# Reshaping a minibinder against 5-formyltetrahydrofolate cyclo-ligase

The target is a bacterial 5-formyltetrahydrofolate cyclo-ligase.

Target sequence: MTLETRKNALRDEVRRRPRGTPEASRAAQERLLASGLIAGNVGLYRALPSECGTDLLASALGERACFPCVVPGQAELQFRREGGAWSRGPLGVLEPGGELVPLHDIEVLVVPAVAVDLQGRRLGRGRGHYDATLAAFAGRSVALVFESQLVPEVPVGEHDHPVGAVCTEARLVLARSAR

Starting minibinder: MDILMGPNYEEVLKNKEKFIKELKEAILNSEEIKEKYSEDDRKEAVELLEEYAKVIKEKGGDEAIKELIYKLMDIL

The two are predicted to dock like this:
Amino acid sequence: MTLETRKNALRDEVRRRPRGTPEASRAAQERLLASGLIAGNVGLYRALPSECGTDLLASALGERACFPCVVPGQAELQFRREGGAWSRGPLGVLEPGGELVPLHDIEVLVVPAVAVDLQGRRLGRGRGHYDATLAAFAGRSVALVFESQLVPEVPVGEHDHPVGAVCTEARLVLARSAR
Amino acid sequence: MDILMGPNYEEVLKNKEKFIKELKEAILNSEEIKEKYSEDDRKEAVELLEEYAKVIKEKGGDEAIKELIYKLMDIL
């Protein structure tokens, strides 16, 4: 069985589990805020319906929060503060208006996952953006997920990058990963 | 061509409901999208589109569309 087949099977399995609730989302975010891990500029994500929310974190962090932008042709994410004027690029493509925050100016990345294990191995949606970003990132990384997204073991390959901690509504665990 | 990277966003901002409707149709019916993205990702993208169709009717605005596009880039 190929690595990609094992990853897809795990994605299917976890996605069939009941979604985390708004209460679980709030509890997970409160746990992360109380943890002592949050410092400096913090990279968040814009939560999808299946993902643990980040709205409470964003509110608490204010201008320290920055958010990912996909750059065409680039695996690594850029991070920008909220705000700024919308602008039109050369082909009418919407350009982010918020201040660019270089990866080396970010102290903590809060990342989403479809699944994660307690060694910090994470399974994403398969785009590779966070793996490329984490490969270049020297700060603290935390997967913010629901308890139902914890699994015994995430299958990983050469290009997959673990996170340094895992935070759910029930617990926060420091992983033994390189980050 | 990636459907999110093709449209003129000035035109999208002029008719946000049309953009949402056309993108939903493409996600549900395009064989290229079905081959490239999982059923679960496509379902979640449709869920986002339905959520934001309500948001722009109630609150309106260019910011709702911007947020939708950024979230869709994580799925599609």

All structures and binding outcomes here are computed predictions, and none has been measured.

## Valine in place of Ile75

In the computational model, does valine in place of the binder's Ile75 tighten or loosen the complex?

Result: It loosens the modelled complex. Ile75, near the binder's end, rests against the target's Leu48 and hydrogen-bonds through its backbone to Arg127. The shorter valine may reach Leu48 less well, though the variant has no reliable pose to check.

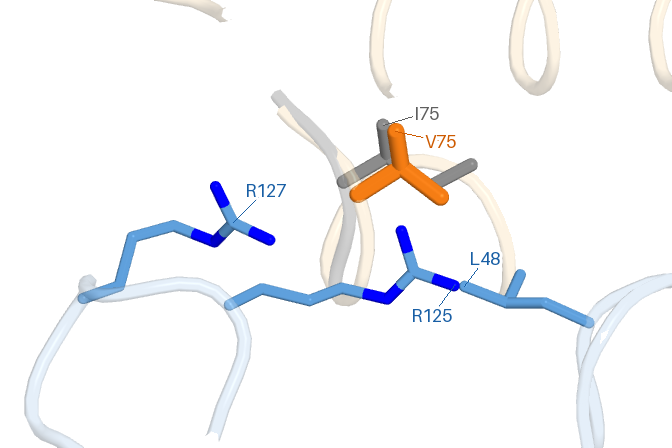
Valine in place of Ile75 near target Leu48, Arg125 and Arg127, with the old side chain gray, the new one orange and target residues blue. Here and below, any dashes link polar atoms that lie close in one sampled model; the text goes by what most predictions agree on, which may be fewer bonds.

## Glutamate in place of Asp41

Claim: this variant and the running best are predicted to bind about equally. True or false?

Result: False; predicted binding is far worse. The binder's Asp41, on helix 4, forms salt bridges with the target's Arg15, Arg125 and Arg127. Glutamate keeps the charge but is longer, which may fit this cluster poorly. No dependable pose emerges.

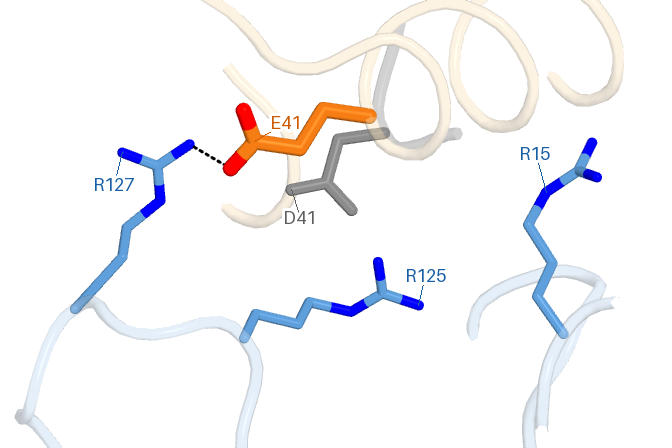
Glutamate in place of Asp41, beside target Arg15, Arg125 and Arg127.

## Alanine in place of Pro7, arginine in place of Glu47, valine in place of Ile75

Do these replacements do anything to predicted binding at all?

Result: Yes, they weaken it greatly, leaving the pose uncertain. The binder's Pro7 has no steady contact, but Glu47 pairs with the target's Arg19, which arginine would probably repel. Valine already does worse alone.

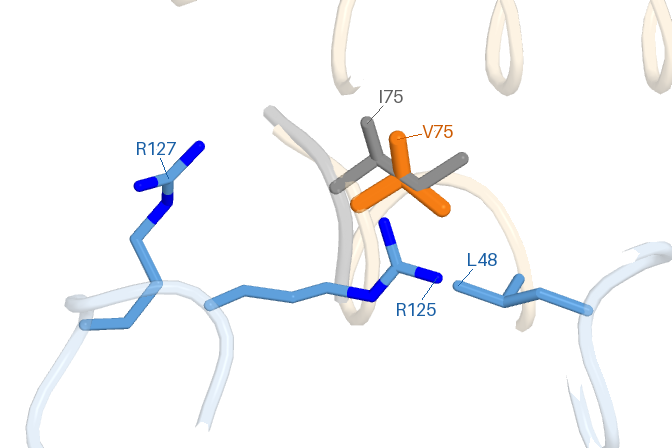
Valine in place of Ile75, laid onto the earlier pose near target Leu48 and Arg127.

## Isoleucine in place of Tyr9, phenylalanine in place of Asp40, glutamate in place of Asp41

Do these replacements tighten or loosen the modelled complex?

Result: They tighten it, and this variant becomes the running best. The binder's Ile9 keeps tyrosine's contact with the target's Leu94. Phe40 removes a negative charge near the target's Asp12 and lies against Arg15 and Ser50. Glu41 gives up the salt bridges and only grazes Arg125. Since glutamate alone does badly, its companions presumably compensate.

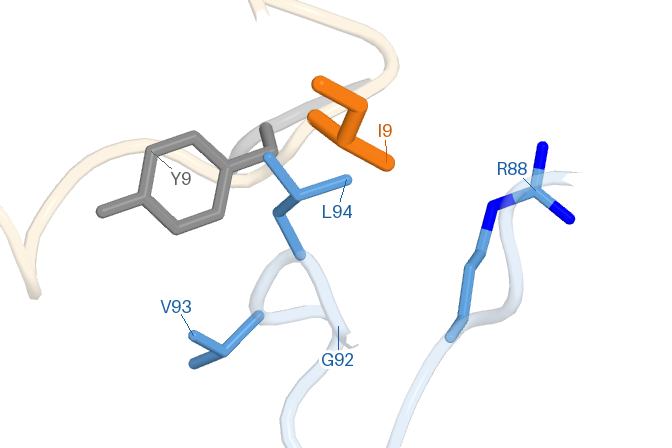
Isoleucine in place of Tyr9, near target Val93 and Leu94.

## Glutamate in place of Phe40, lysine in place of Glu44, lysine in place of Glu47

Claim: this variant is predicted to bind about as well as the running best. True or false?

Result: False; it is predicted to bind far worse, with no trustworthy pose. The binder's Glu44 hydrogen-bonds to the target's Ser50 and pairs with Arg125, while Glu47 pairs with Arg19. Lysines likely turn attraction into repulsion, and Phe40's ring goes too.

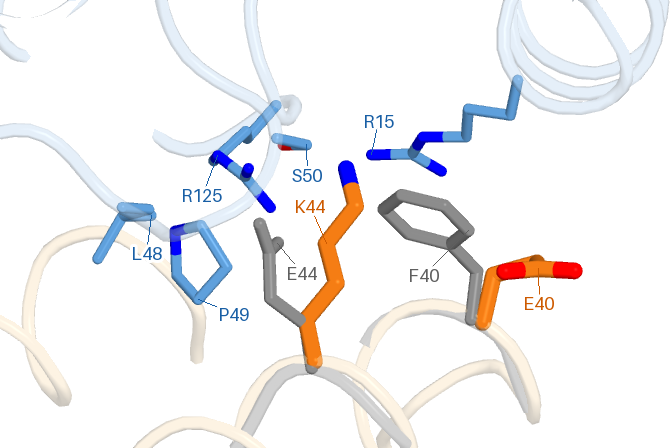
Lysine in place of Glu44 and glutamate in place of Phe40, laid onto the earlier pose near target Arg15, Ser50 and Arg125.

## Phenylalanine in place of Asp74

Does phenylalanine here do anything to predicted binding?

Result: Yes, it strengthens it, and the replacement is carried forward. The binder's Asp74, on helix 5, touches the target's Leu48, whereas phenylalanine settles against Pro68, Val70 and Leu77. That greasy patch plausibly suits a nonpolar ring better than a charge.

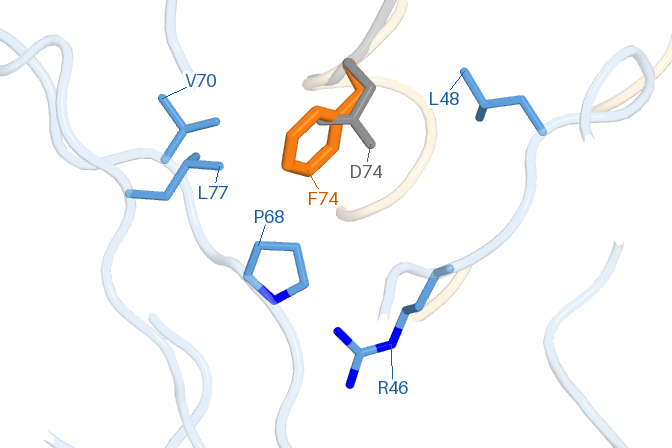
Phenylalanine in place of Asp74, among target Leu48, Pro68, Val70 and Leu77.

## Leucine in place of Met5

Does leucine here tighten or loosen the modelled complex?

Result: Neither; it is about unchanged, so Met5 stays. From this binder loop, both side chains touch the target's Val93, and being similarly hydrophobic they appear to do the same job.

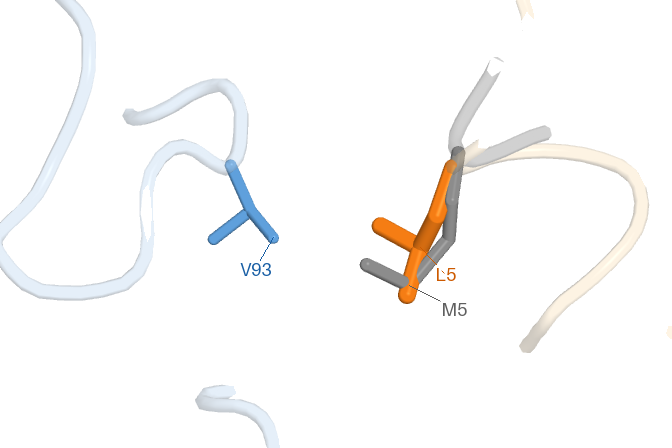
Leucine in place of Met5, beside target Val93.

## Aspartate in place of Tyr37, methionine in place of Phe40, phenylalanine in place of Glu44, aspartate in place of Lys71

Claim: these replacements leave predicted binding about equal. True or false?

Result: False; it is far worse, and the binder cannot be placed reliably. Its Tyr37 only skims the target's Arg127, but Phe40, Glu44 and Lys71 all make close contacts. Phenylalanine cannot reproduce Glu44's polar bonds, and aspartate is probably too short to follow Lys71 along the target's Arg46 and Leu48.

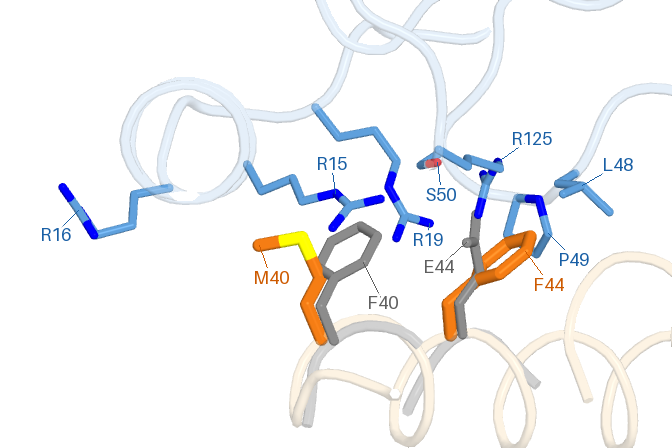
Phenylalanine in place of Glu44 and methionine in place of Phe40, laid onto the earlier pose near target Arg15, Ser50 and Arg125.

## Lysine in place of Tyr37, lysine in place of Glu41, tyrosine in place of Lys66, methionine in place of Ile75

Does this combination affect predicted binding at all?

Result: Yes, it weakens it sharply, with no clear pose. The new lysines would sit near the target's Arg125 and Arg127, so repulsion is plausible. The binder residues touching the target's Trp86 and Leu48 change as well, so the cause cannot be isolated.

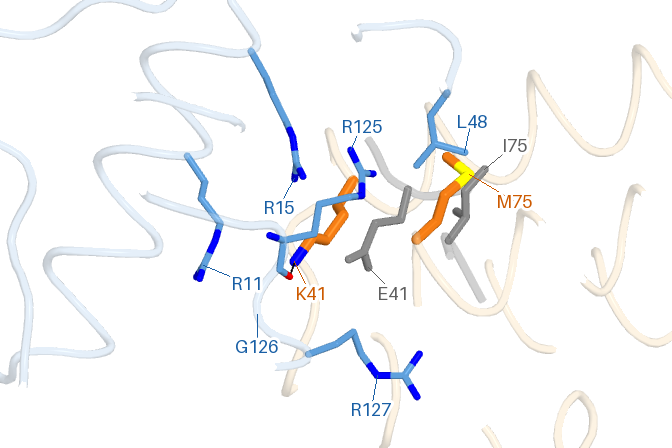
Lysine in place of Glu41 and methionine in place of Ile75, near target Leu48, Arg125 and Arg127.

## Methionine in place of Lys66, leucine in place of Tyr70, aspartate in place of Ile75, glutamine in place of Leu76

In the model, do these replacements tighten or loosen the complex?

Result: They loosen it considerably. The binder's Tyr70 spans the target's Arg46, Pro68, Cys69, Trp86 and Pro96, hydrogen-bonding to Pro68's backbone; leucine retains only Trp86. Asp75 gains a salt bridge with the target's Arg127 but loses Leu48. Met66 moves from the target's Trp86 to Leu94, and Gln76 meets Tyr130. The lost packing apparently outweighs the gains.

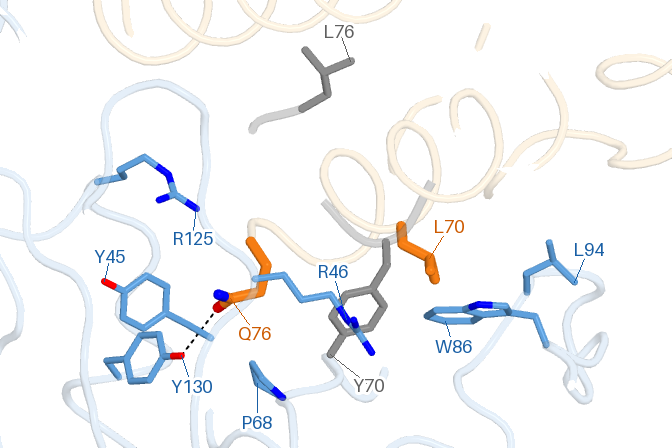
Leucine in place of Tyr70 and glutamine in place of Leu76, near target Arg46, Pro68, Trp86 and Tyr130.

## Tyrosine in place of Phe40, aspartate in place of Glu44, tyrosine in place of Glu47

Claim: this variant roughly matches the running best in predicted binding. True or false?

Result: False; it is predicted to bind far worse. The pose shifts, and the binder's Tyr40 hydrogen-bonds to the target's Asp12 and Arg15. Asp44 pairs with the target's Arg15 and Arg125 but leaves Pro49 and Ser50. Tyr47 loses the target's Arg19, which the binder's Glu51 picks up. New polar bonds seem a poor substitute for the original fit.

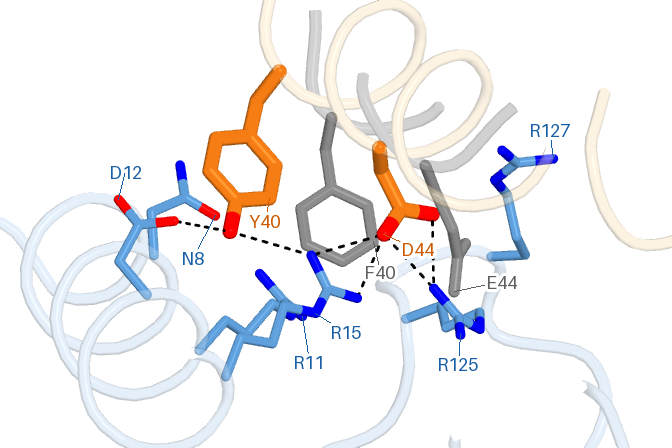
Aspartate in place of Glu44 and tyrosine in place of Phe40 near target Asp12, Arg15 and Arg125, with the old binder laid onto the new pose.

## Isoleucine in place of Lys66, methionine in place of Lys71, serine in place of Leu76

Do these replacements do anything to predicted binding?

Result: Yes, they weaken it greatly. The binder's Met71 still lies along the target's Arg46 and Leu48 but loses lysine's hydrogen bond to the Ala47 backbone, a possible cause. Otherwise the contacts explain little: Ile66 adds the target's Leu94 to Trp86, and Ser76 gains a backbone hydrogen bond to Arg127.

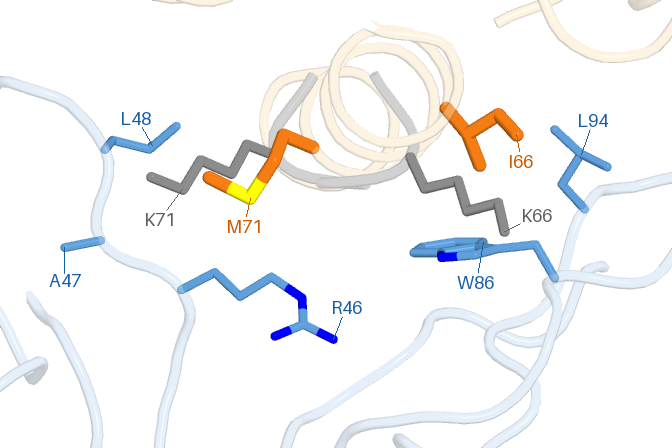
Methionine in place of Lys71 and isoleucine in place of Lys66, near target Arg46, Ala47, Leu48 and Trp86.

## Histidine in place of Phe40, glutamine in place of Glu67, asparagine in place of Lys71

Does this set tighten or loosen the modelled complex?

Result: It loosens it markedly. In a shifted pose, the binder's His40 leaves the target's Arg15 and Ser50 for Asn8, and Asn71 bonds to the backbone of Arg46 instead of Ala47. Binder position 67 stays peripheral. The unchanged Glu44 loses the target's Pro49 and Ser50, suggesting that its grip depends on the surrounding fit.

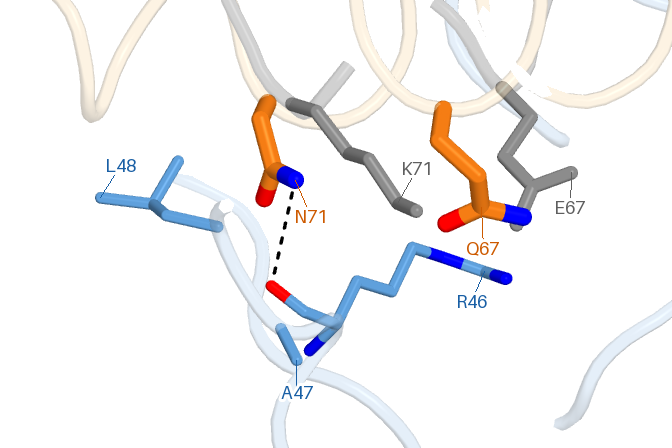
Asparagine in place of Lys71 and glutamine in place of Glu67, near target Arg46, Ala47 and Leu48.

## Alanine in place of Glu44, leucine in place of Lys66, methionine in place of Leu76

Claim: predicted binding stays about the same. True or false?

Result: False; it is far worse. The binder's Ala44 cannot make glutamate's bonds to the target's Ser50 and Arg125, the likeliest cost. Leu66 touches the target's Trp86 and Leu94, and Met76 stays marginal. Elsewhere Phe40 gains contacts, while the binder's Met5, Pro7 and Ile9 lose some.

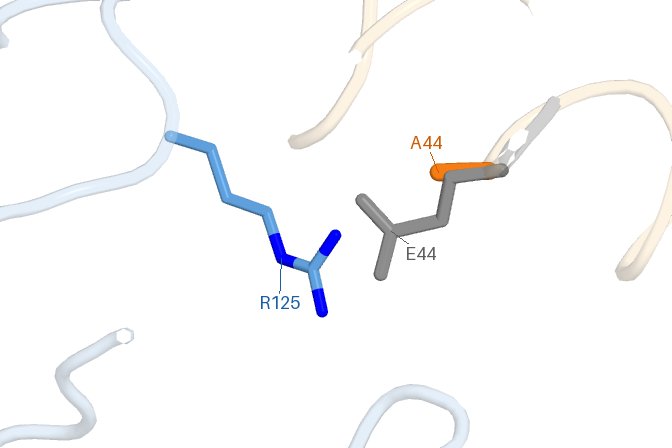
Alanine in place of Glu44 near target Arg125, with the old binder laid onto the new pose.

## Tyrosine in place of Ile9, threonine in place of Tyr37, aspartate in place of Glu41, methionine in place of Phe74

Do these replacements change predicted binding at all?

Result: Yes, they strengthen it, giving a new running best. The binder's restored Asp41 regains salt bridges with the target's Arg15, Arg125 and Arg127, and Tyr9 reaches Trp86 as well as Leu94. Met74 keeps the target's Leu77 and trades Pro68 and Val70 for Tyr130, while Thr37 only brushes Arg127. The salt bridges probably help, though no replacement is isolated.

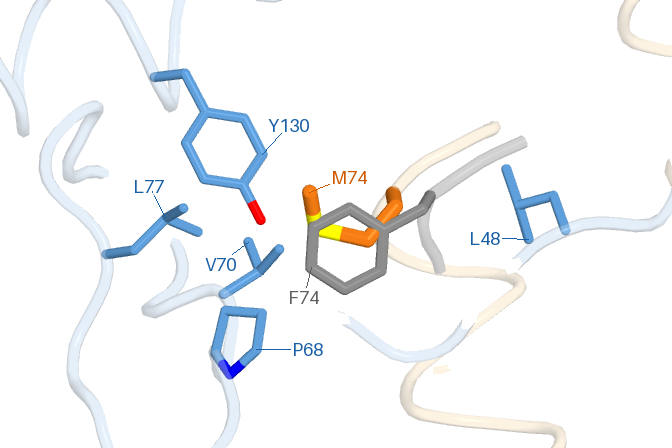
Methionine in place of Phe74, among target Pro68, Val70, Leu77 and Tyr130.

## The best design overall

That last variant is the overall best, with a confidently modelled interface and far better predicted binding than the start. It carries threonine in place of Tyr37, phenylalanine in place of Asp40 and methionine in place of Asp74.

Final sequence: MDILMGPNYEEVLKNKEKFIKELKEAILNSEEIKEKTSEFDRKEAVELLEEYAKVIKEKGGDEAIKELIYKLMMIL

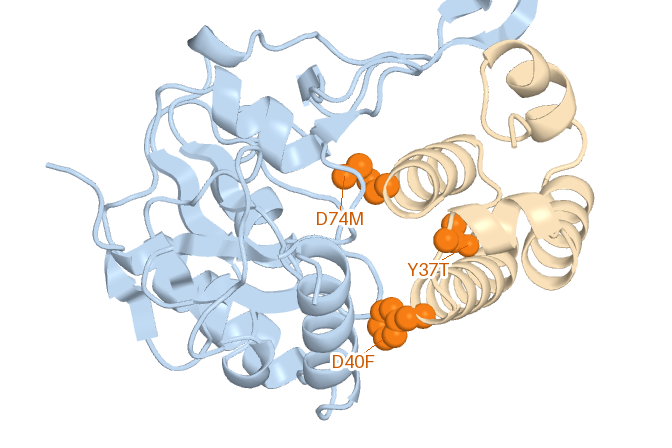
The final complex, with the target pale blue, the binder pale orange and side chains that differ from the start as orange spheres.

## What this target wants

On binder helix 4, the predictions favor acids facing the target's arginines: aspartate at 41 for Arg15, Arg125 and Arg127, glutamate at 44 for Arg125 and Ser50, and glutamate at 47 for Arg19. Phenylalanine at 40 features in every improved design.

On helix 5, they favor a large hydrophobic side chain at binder position 74, near the target's Leu77, and isoleucine at 75 against Leu48. They also favor keeping the binder's Lys66 against the target's Trp86, Tyr70 against Arg46 and Pro96, and Lys71 bonded to the Ala47 backbone, though these change only in combinations. Binder position 5 accepts methionine or leucine, and 9 tyrosine or isoleucine.

The predictions argue against positive charges facing the arginines, against trimming the binder's Glu44, Tyr70 or Ile75, and against trading an established fit for new polar contacts.